Side-chain swaps in an antibody Fv against a Streptomyces DUF5666 protein

The target is a DUF5666 domain-containing protein from Streptomyces.

Target sequence: MSEYGNGFACTAGAEDFTATAHRHGKGGRRVTVKGTCACRTPGYRLQLDLASPPIVPVPEELHLELAEVAPTGTVAQVITPTDVEGEFEIGDEVERVVIRNRNITVLVKEG

Starting Fv, with heavy (HC) and light (LC) chains each numbered sequentially: VH: EVQLVESGGGLVQPGGSLRLSCAASGFSFRNAYYSWVRQAPGKGLEWVSVIESNGDTHYADSVKGRFTISRHNSKNTLYLQMNSLRAEDTAVYYCARETHGRWVWGQGTTVTVSS VL: DIVMTQSPSFLSASVGDRVTITCRASQGLENNYLAWYQQKPGKAPKLLIYAAKHLASGVPSRFSGSGSGTEFTLTISSLQPEDFATYYCQQYTEDYPWTFGQGTKLEIK

Folding the sequences together gives this model.
């Protein structure tokens, strides 16, 4: 069962994600990270969290983790596309998003 | 702009309890780290606790078992429940919000533990 | 726990001077997760430097950080009157708890 994402229930690759930056007035820059992953069953929820520590020595990178929340109860054994989205404050220097626990890097595009 | 406002400080006797609140304004409350940091009168900074973006919590040894950090995401509010208070807990308590874009601190709320 | 020790505890200097404050960790800091803060009387701390050497947004370029492992330095290249403050280092590694140095009070002559 680990063949499906190496201990993960949902597959994830760099091609499955986009990262788009934008500004809000004179406020900070933000990045919206969106993805669609193939999960082993319906009922999974996916979540993007800031990795620990929140600021890494490479200021051009925003580091995240992709968390899986398993369904409760009995579910069908059907491969199910599952969406995830998160929005994060970033400094001006951020050029890429790293999903650390999946070893994925996604370039930031300006919206 | 993100702002943090602490409240709930006051005078309490040893062994008592207080609950501090930190109201956050601005974007994306959940997608940040939140810390409590305290400063005793005339002394340096002491980290107290953090709640991570994913909800995991950590504590300084001096408060572990007595203090509980928590948050209510829909109310944009961070909390510190302080039980079994001691004289050495007397301090200004700051909340802080950490994101890649900025680290923001509140102005602090004062807790005095005295007979 | 990782103990952070600053030196000196107190420093008096003139406008225009180069000032150096050091911070020593009781063990090597993974990935140099070290921050420097400035705190003026009656105010909350302000982040100056993160990850040992990276200047925080809006911080004047006269501030710089250096060091790795167990030894870290904050430098003010040309001291200004507004730099009167207490300075703290903090480690924020994955090895909780996070800890601060005891502080360095900088007075301007």
């Amino acid at each position: 069962m680990s063949e499906y994402g190496n201990g993960f229930a949902c597959t994830a690759g760099a091609e499955d994600f986009t990262a788009t930056a934008h500004r809000h007035g004179k406020g900070g820059r933000r990045v919206t990270v969106k993805g669609t992953c193939a999960c082993r069953t319906p009922g999974y929820r996916l979540q993007l969290d800031l990795a620990s520590p929140p600021i890494v020595p490479v200021p051009e990178e925003l580091h995240l983790e992709l968390a899986e929340v398993a369904p409760t109860g009995t579910v069908a054994q059907v491969i199910t596309p599952t969406d995830v989205e998160g929005e994060f404050e970033i400094g001006d220097e951020v050029e890429r998003v790293v999903i650390r626990n999946r070893n994925i890097t996604v370039l930031v595009k300006e919206g | 702009e993100v702002q943090l406002v602490e409240s709930g400080g006051g005078l309490v006797q040893p062994g008592g309890s207080l609950r501090l609140s930190c109201a956050a304004s601005g974007f994306s409350f959940r997608n940040a780290y939140y810390s409590w940091v305290r400063q005793a009168p005339g002394k340096g900074l002491e980290w107290v606790s953090v709640i991570e973006s994913n909800g995991d919590t950590h504590y300084a040894d001096s408060v572990k078992g007595r203090f509980t950090i928590s948050r209510h995401n829909s109310k944009n509010t961070l909390y510190l429940q302080m039980n079994s208070l001691r004289a050495e807990d007397t301090a200004v308590y700051y909340c802080a919000r950490e994101t890649h874009g900025r680290w923001v601190w509140g102005q602090g709320t004062t807790v005095t533990v005295s007979s | 726990d990782i103990v952070m020790t600053q030196s000196p505890s107190f420093l008096s200097a003139s406008v225009g001077d180069r000032v150096t404050i050091t911070c020593r960790a009781s063990q090597g800091l993974e990935n140099n997760y070290l921050a420097w803060y400035q705190q003026k009387p009656g105010k909350a701390p302000k982040l100056l430097i993160y990850a040992a050497k990276h200047l925080a947004s809006g911080v004047p370029s006269r501030f710089s950080g250096s060091g790795s492992g167990t030894e870290f330095t904050l430098t003010i290249s040309s001291l200004q009157p507004e730099d009167f403050a207490t300075y703290y280092c903090q480690q924020y590694t994955e090895d909780y708890p996070w800890t601060f140095g005891q502080g360095t009070k900088l007075e301007i002559k």

However plausible they look, all the structures and binding effects here are computed predictions, not measurements.

The first variant is LC Y96H, in CDR-L3, where the tyrosine only grazes target S52. Following this swap, predicted binding is unaltered. The histidine makes no lasting contact, and LC E94 loses its salt bridge to target R100, so neither interaction seems to matter much. The starting design remains the current lead.

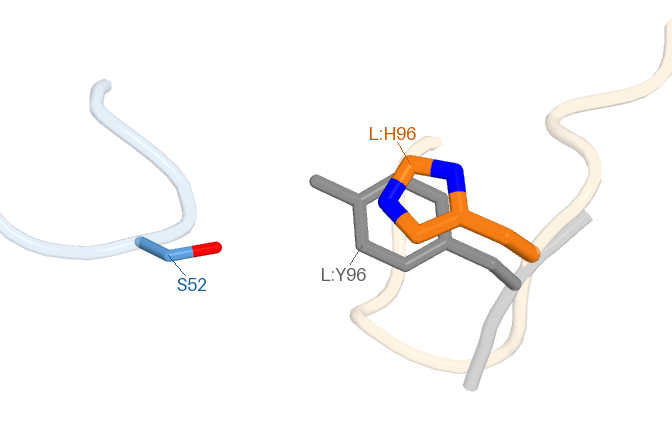
LC Y96H near target S52, with the old side chain gray, the new one orange and target residues blue. The close-ups each come from a single predicted structure, whose polar contacts are dashed; the text follows the consensus of the predictions, so the two can differ.

HC F27R/R30H changes CDR-H1. HC F27 rests against target R30 and E87, while HC R30 hydrogen-bonds to target Q47 and forms a salt bridge with D49. If tested, the pair is expected to come out far behind the current lead. No reliable bound structure emerges. An arginine beside target R30 could be repelled, but the two swaps can't be judged separately.

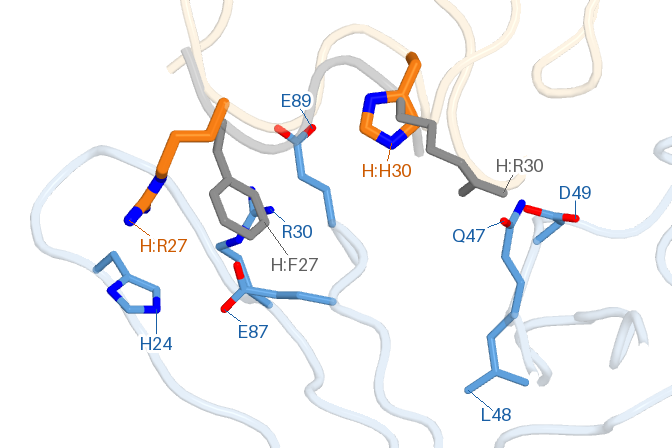
HC F27R/R30H with target R30, Q47, D49 and E87.

HC H100Y replaces a CDR-H3 histidine that hydrogen-bonds to the backbone of target P59 and E61 and nestles against P59, L62 and V94. Should it be adopted, the target is predicted to be held far more weakly. The binding mode becomes uncertain. Tyrosine is probably too long for this niche, and it lacks the ring nitrogens that make those bonds.

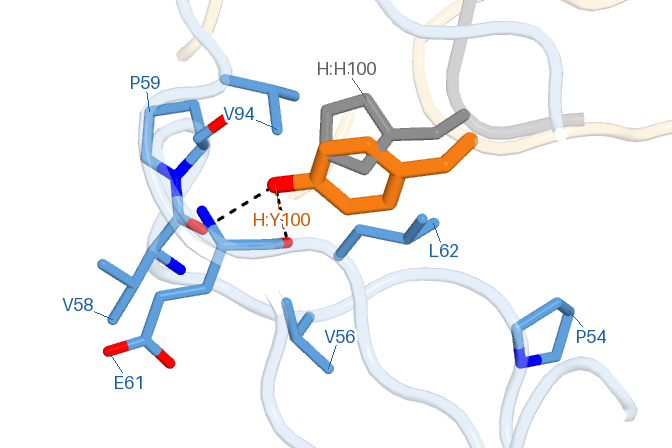
HC H100Y among target P59, E61, L62 and V94.

Next is HC A32M with LC Y50Q. The CDR-H1 alanine brushes target L50, and the framework tyrosine lies against target I55 and hydrogen-bonds to E93. With both in place, modelled binding is much weaker than for the current lead. There is no trustworthy complex to inspect. Crowding by the methionine or lost cover over I55 could be responsible.

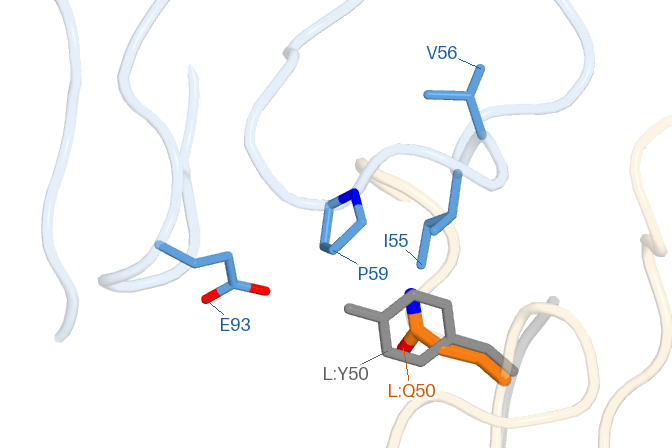
LC Y50Q near target I55 and E93, with the variant overlaid on the earlier design's pose.

HC G101N adds a side chain in CDR-H3, where the glycine skims target E89, I90 and G91. Predicted affinity increases relative to the current lead, and this variant takes over. The asparagine meets target I55 and hydrogen-bonds to the V56 backbone, while LC Y92 also reaches I55. A small polar group likely fills unused space, outweighing a few lost LC contacts, including the Y50 bond to target E93.

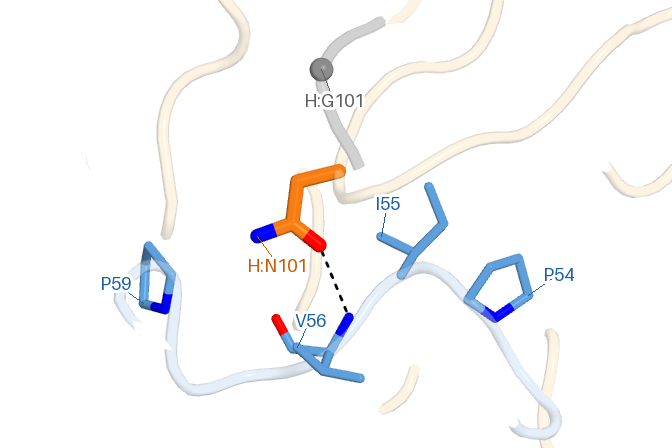
HC G101N near target I55 and V56, with the previous binder overlaid on this variant's pose.

HC F27Y adds a hydroxyl to the ring lying against target R30 and E87. Binding holds steady, per the model, and the swap is left out. The tyrosine keeps both contacts and gains a hydrogen bond to E87, which may be worth little more than the bonds to water it replaces.

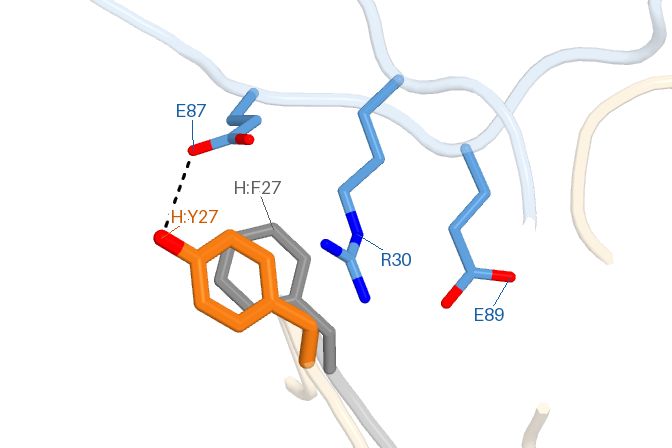
HC F27Y beside target R30 and E87.

HC Y33F removes a hydroxyl in CDR-H1. This tyrosine sits against target L50, S52 and P54 and hydrogen-bonds to the backbone of L50, A51 and S52. Following the swap, predicted binding is enhanced, making this the current lead. Phenylalanine gives up those bonds but lies against all four residues. The ring seems to be what counts, and burying the hydroxyl may have cost more than its bonds repaid.

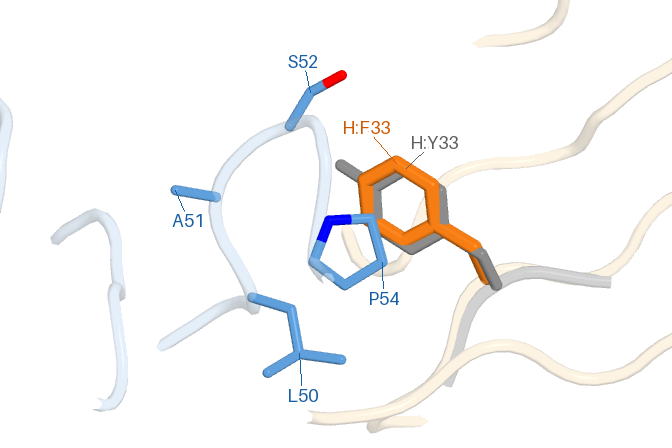
HC Y33F against target L50, A51, S52 and P54.

HC R30K exchanges the arginine that touches target Q47 and pairs with D49. If tested, it is expected to come out level with the current lead, so arginine stays. Lysine keeps the charge but finds no stable partner, which suggests the salt bridge contributes little.

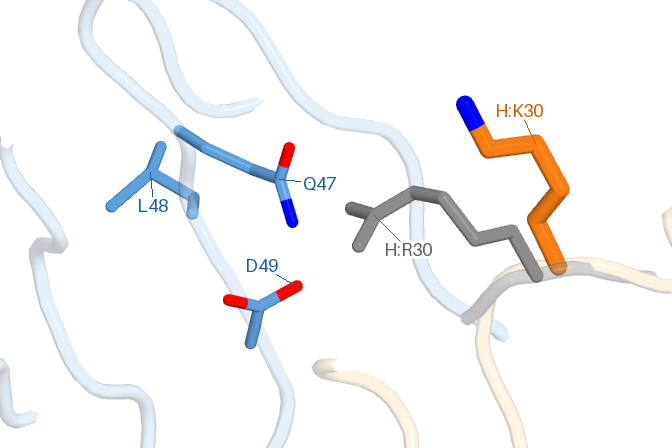
HC R30K near target Q47 and D49.

HC A32M now appears alone, replacing the alanine at the edge of target L50. Should it be adopted, the model has the target held more weakly. The methionine reaches target E89, but HC F27 loses target E87, and HC R30 loses Q47 and D49. The extra bulk probably displaces CDR-H1, and may account for part of the earlier drop alongside LC Y50Q.

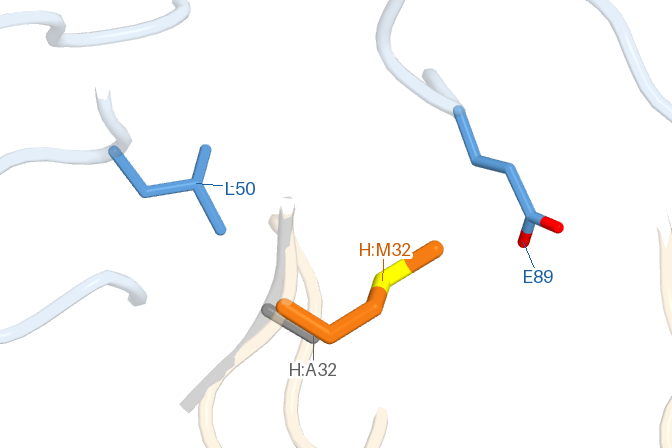
HC A32M with target L50 and E89.

HC R97Y with LC E94T alters both CDR3 loops. The arginine forms a salt bridge with target E89, and the glutamate only just reaches target S52. With these in place, computed binding is far weaker than for the current lead. The tyrosine hydrogen-bonds to E89 and the threonine settles against S52, but HC H100 and N101 lose their backbone bonds to target E61 and V56. Losing the charge pair is a plausible cause, though neither swap is tried alone.

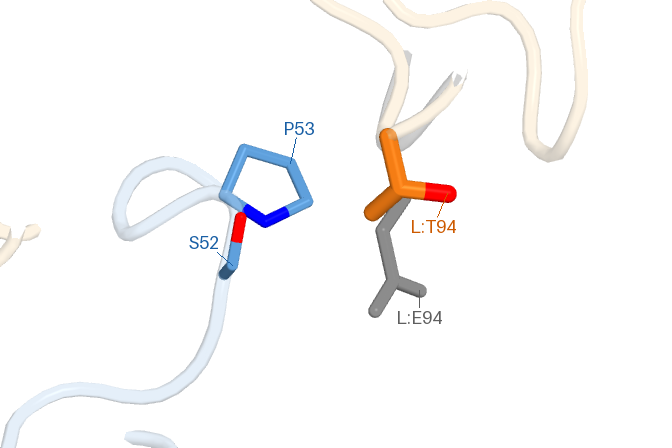
LC E94T beside target S52 and P53.

HC S28G removes a CDR-H1 serine that by now has only a glancing contact with target E87. Predicted affinity matches the current lead, which is retained. Glycine makes no persistent contact, and apparently there was little to lose.

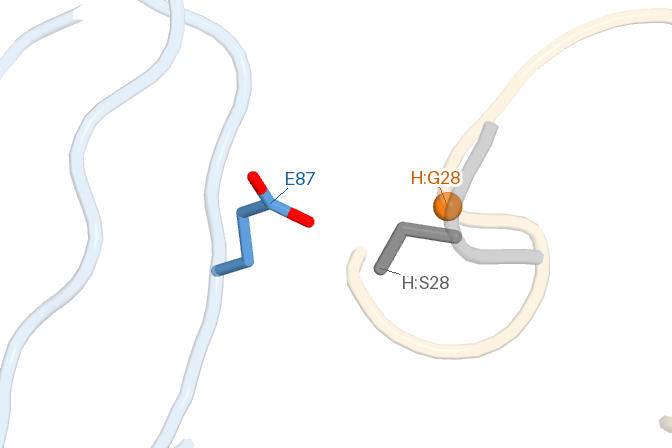
HC S28G near target E87.

HC F27L with LC Y33F changes two aromatics, the first touching target R30 and E87, the second, in CDR-L1, touching target P53 and P57. Modelled binding holds steady, and neither is kept. The leucine retains only R30, while the phenylalanine still covers both prolines. Neither the HC ring nor the LC hydroxyl looks essential.

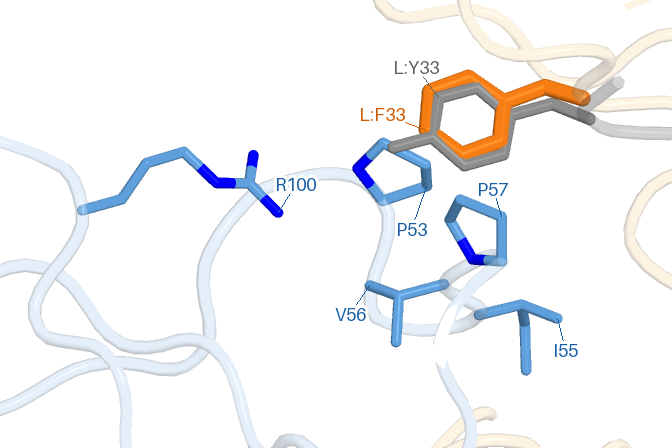
LC Y33F with target P53 and P57.

HC F33L replaces the ring spanning target L50, A51, S52 and P54. Following this swap, predicted binding is reduced. Leucine reaches only P54, and new contacts elsewhere, such as HC E52 against target S52, don't compensate. Being hydrophobic is apparently not enough here, since the stretch seems to need a broad, flat face.

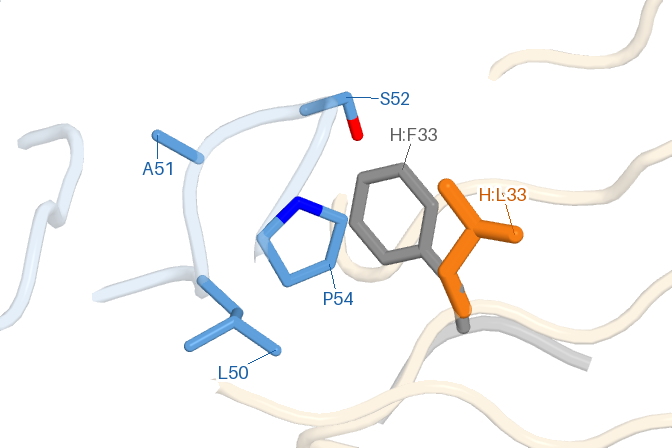
HC F33L with target L50, A51, S52 and P54.

HC F27Y returns, now on the lead carrying HC Y33F, where F27 still touches target R30 and E87. If tested, it is again expected to come out level, so phenylalanine stays. This time the tyrosine contacts only R30, suggesting its earlier bond to E87 was marginal.

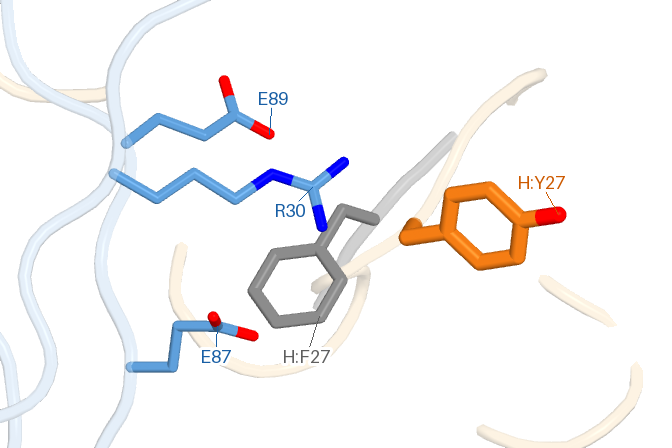
HC F27Y near target R30, E87 and E89.

HC N54T changes a CDR-H2 asparagine that leans on target D49. Should it be adopted, the target is predicted to be held equally tightly, and the lead is unchanged. Threonine keeps that contact while HC S53 loses its own with D49. Either small polar residue seems adequate.

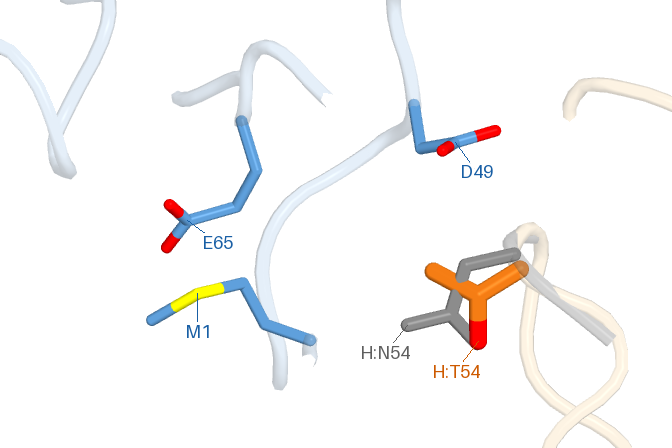
HC N54T near target D49.

HC N31T comes with LC Y96W. The CDR-H1 asparagine hydrogen-bonds to the backbone of target E87 and touches F88, while the tyrosine grazes target S52. With both in place, modelled binding is stronger, and this becomes the current lead. Each new residue repeats its predecessor's contacts, so those don't explain the gain. Elsewhere, HC S28 bonds to target E87, HC T99 meets E89 and HC H100 meets I55, while HC N101 loses its bond to V56. The loops may be settling better, but neither swap can be credited alone.

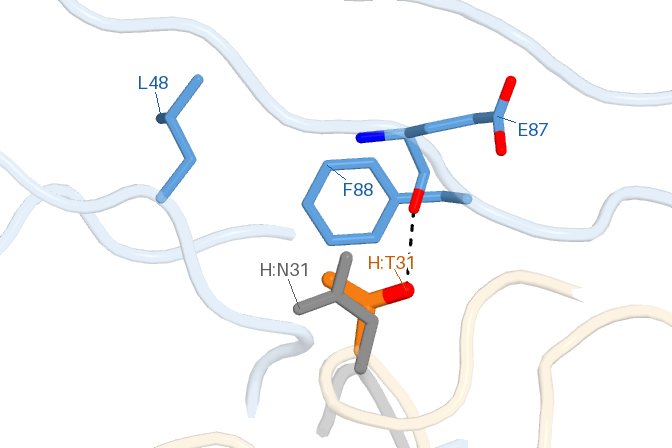
HC N31T beside target E87 and F88.

LC Y50R replaces the framework tyrosine lying against target I55. Predicted affinity matches the current lead, so tyrosine stays. Arginine also covers I55, presumably with its long aliphatic stem, so a ring seems optional. HC H100 trades its backbone bond to target E61 for one to G91.

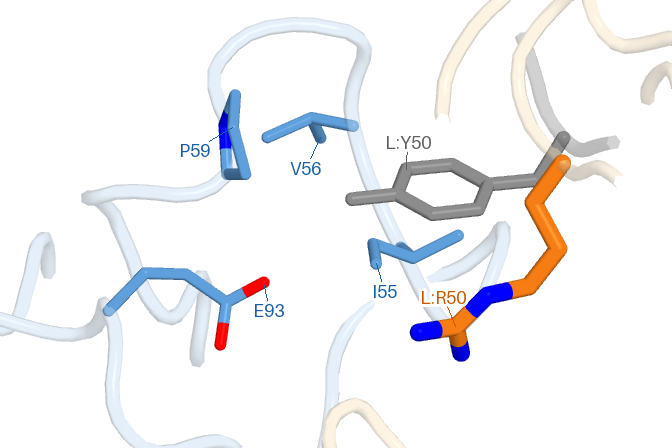
LC Y50R near target I55 and E93.

The best design overall carries HC N31T/Y33F/G101N and LC Y96W. It is predicted to bind far better than the start, with a confidently modelled interface.

Final sequence: VH: EVQLVESGGGLVQPGGSLRLSCAASGFSFRTAFYSWVRQAPGKGLEWVSVIESNGDTHYADSVKGRFTISRHNSKNTLYLQMNSLRAEDTAVYYCARETHNRWVWGQGTTVTVSS VL: DIVMTQSPSFLSASVGDRVTITCRASQGLENNYLAWYQQKPGKAPKLLIYAAKHLASGVPSRFSGSGSGTEFTLTISSLQPEDFATYYCQQYTEDWPWTFGQGTKLEIK

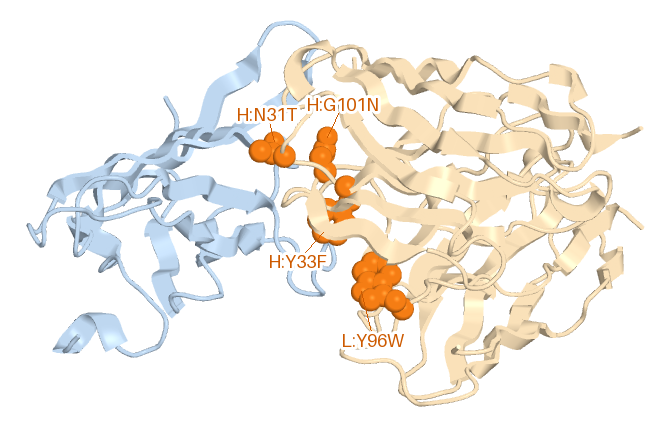
The final complex, with the target pale blue, the binder pale orange and side chains that differ from the start as orange spheres.

For this target, the predictions favor nonpolar cover along its proline-rich stretch from L50 to P59. HC 33 does best as phenylalanine, ahead of both tyrosine and leucine, while HC W103 and LC Y33, Y50 and Y92 cover target P53, P54, I55 and P57. They also favor histidine at HC 100, fitted against target P59, L62 and V94 and bonded to the backbone.

Target E89 appears to want positive and polar partners. In the final model it pairs with HC R97 and R102 and hydrogen-bonds to HC N101, which now lies by target I90 and G91. Asparagine is favored over glycine there, although its partners shift between models. HC T31 and LC W96 are supported only as a pair.

The predictions argue against bulk at HC 32, tyrosine at HC 100 and leucine at HC 33, and call for caution in removing HC R97 or combining HC F27R/R30H. Mild swaps at HC 27, 28, 30 and 54 make little predicted difference, even when they add a hydrogen bond or remove a salt bridge.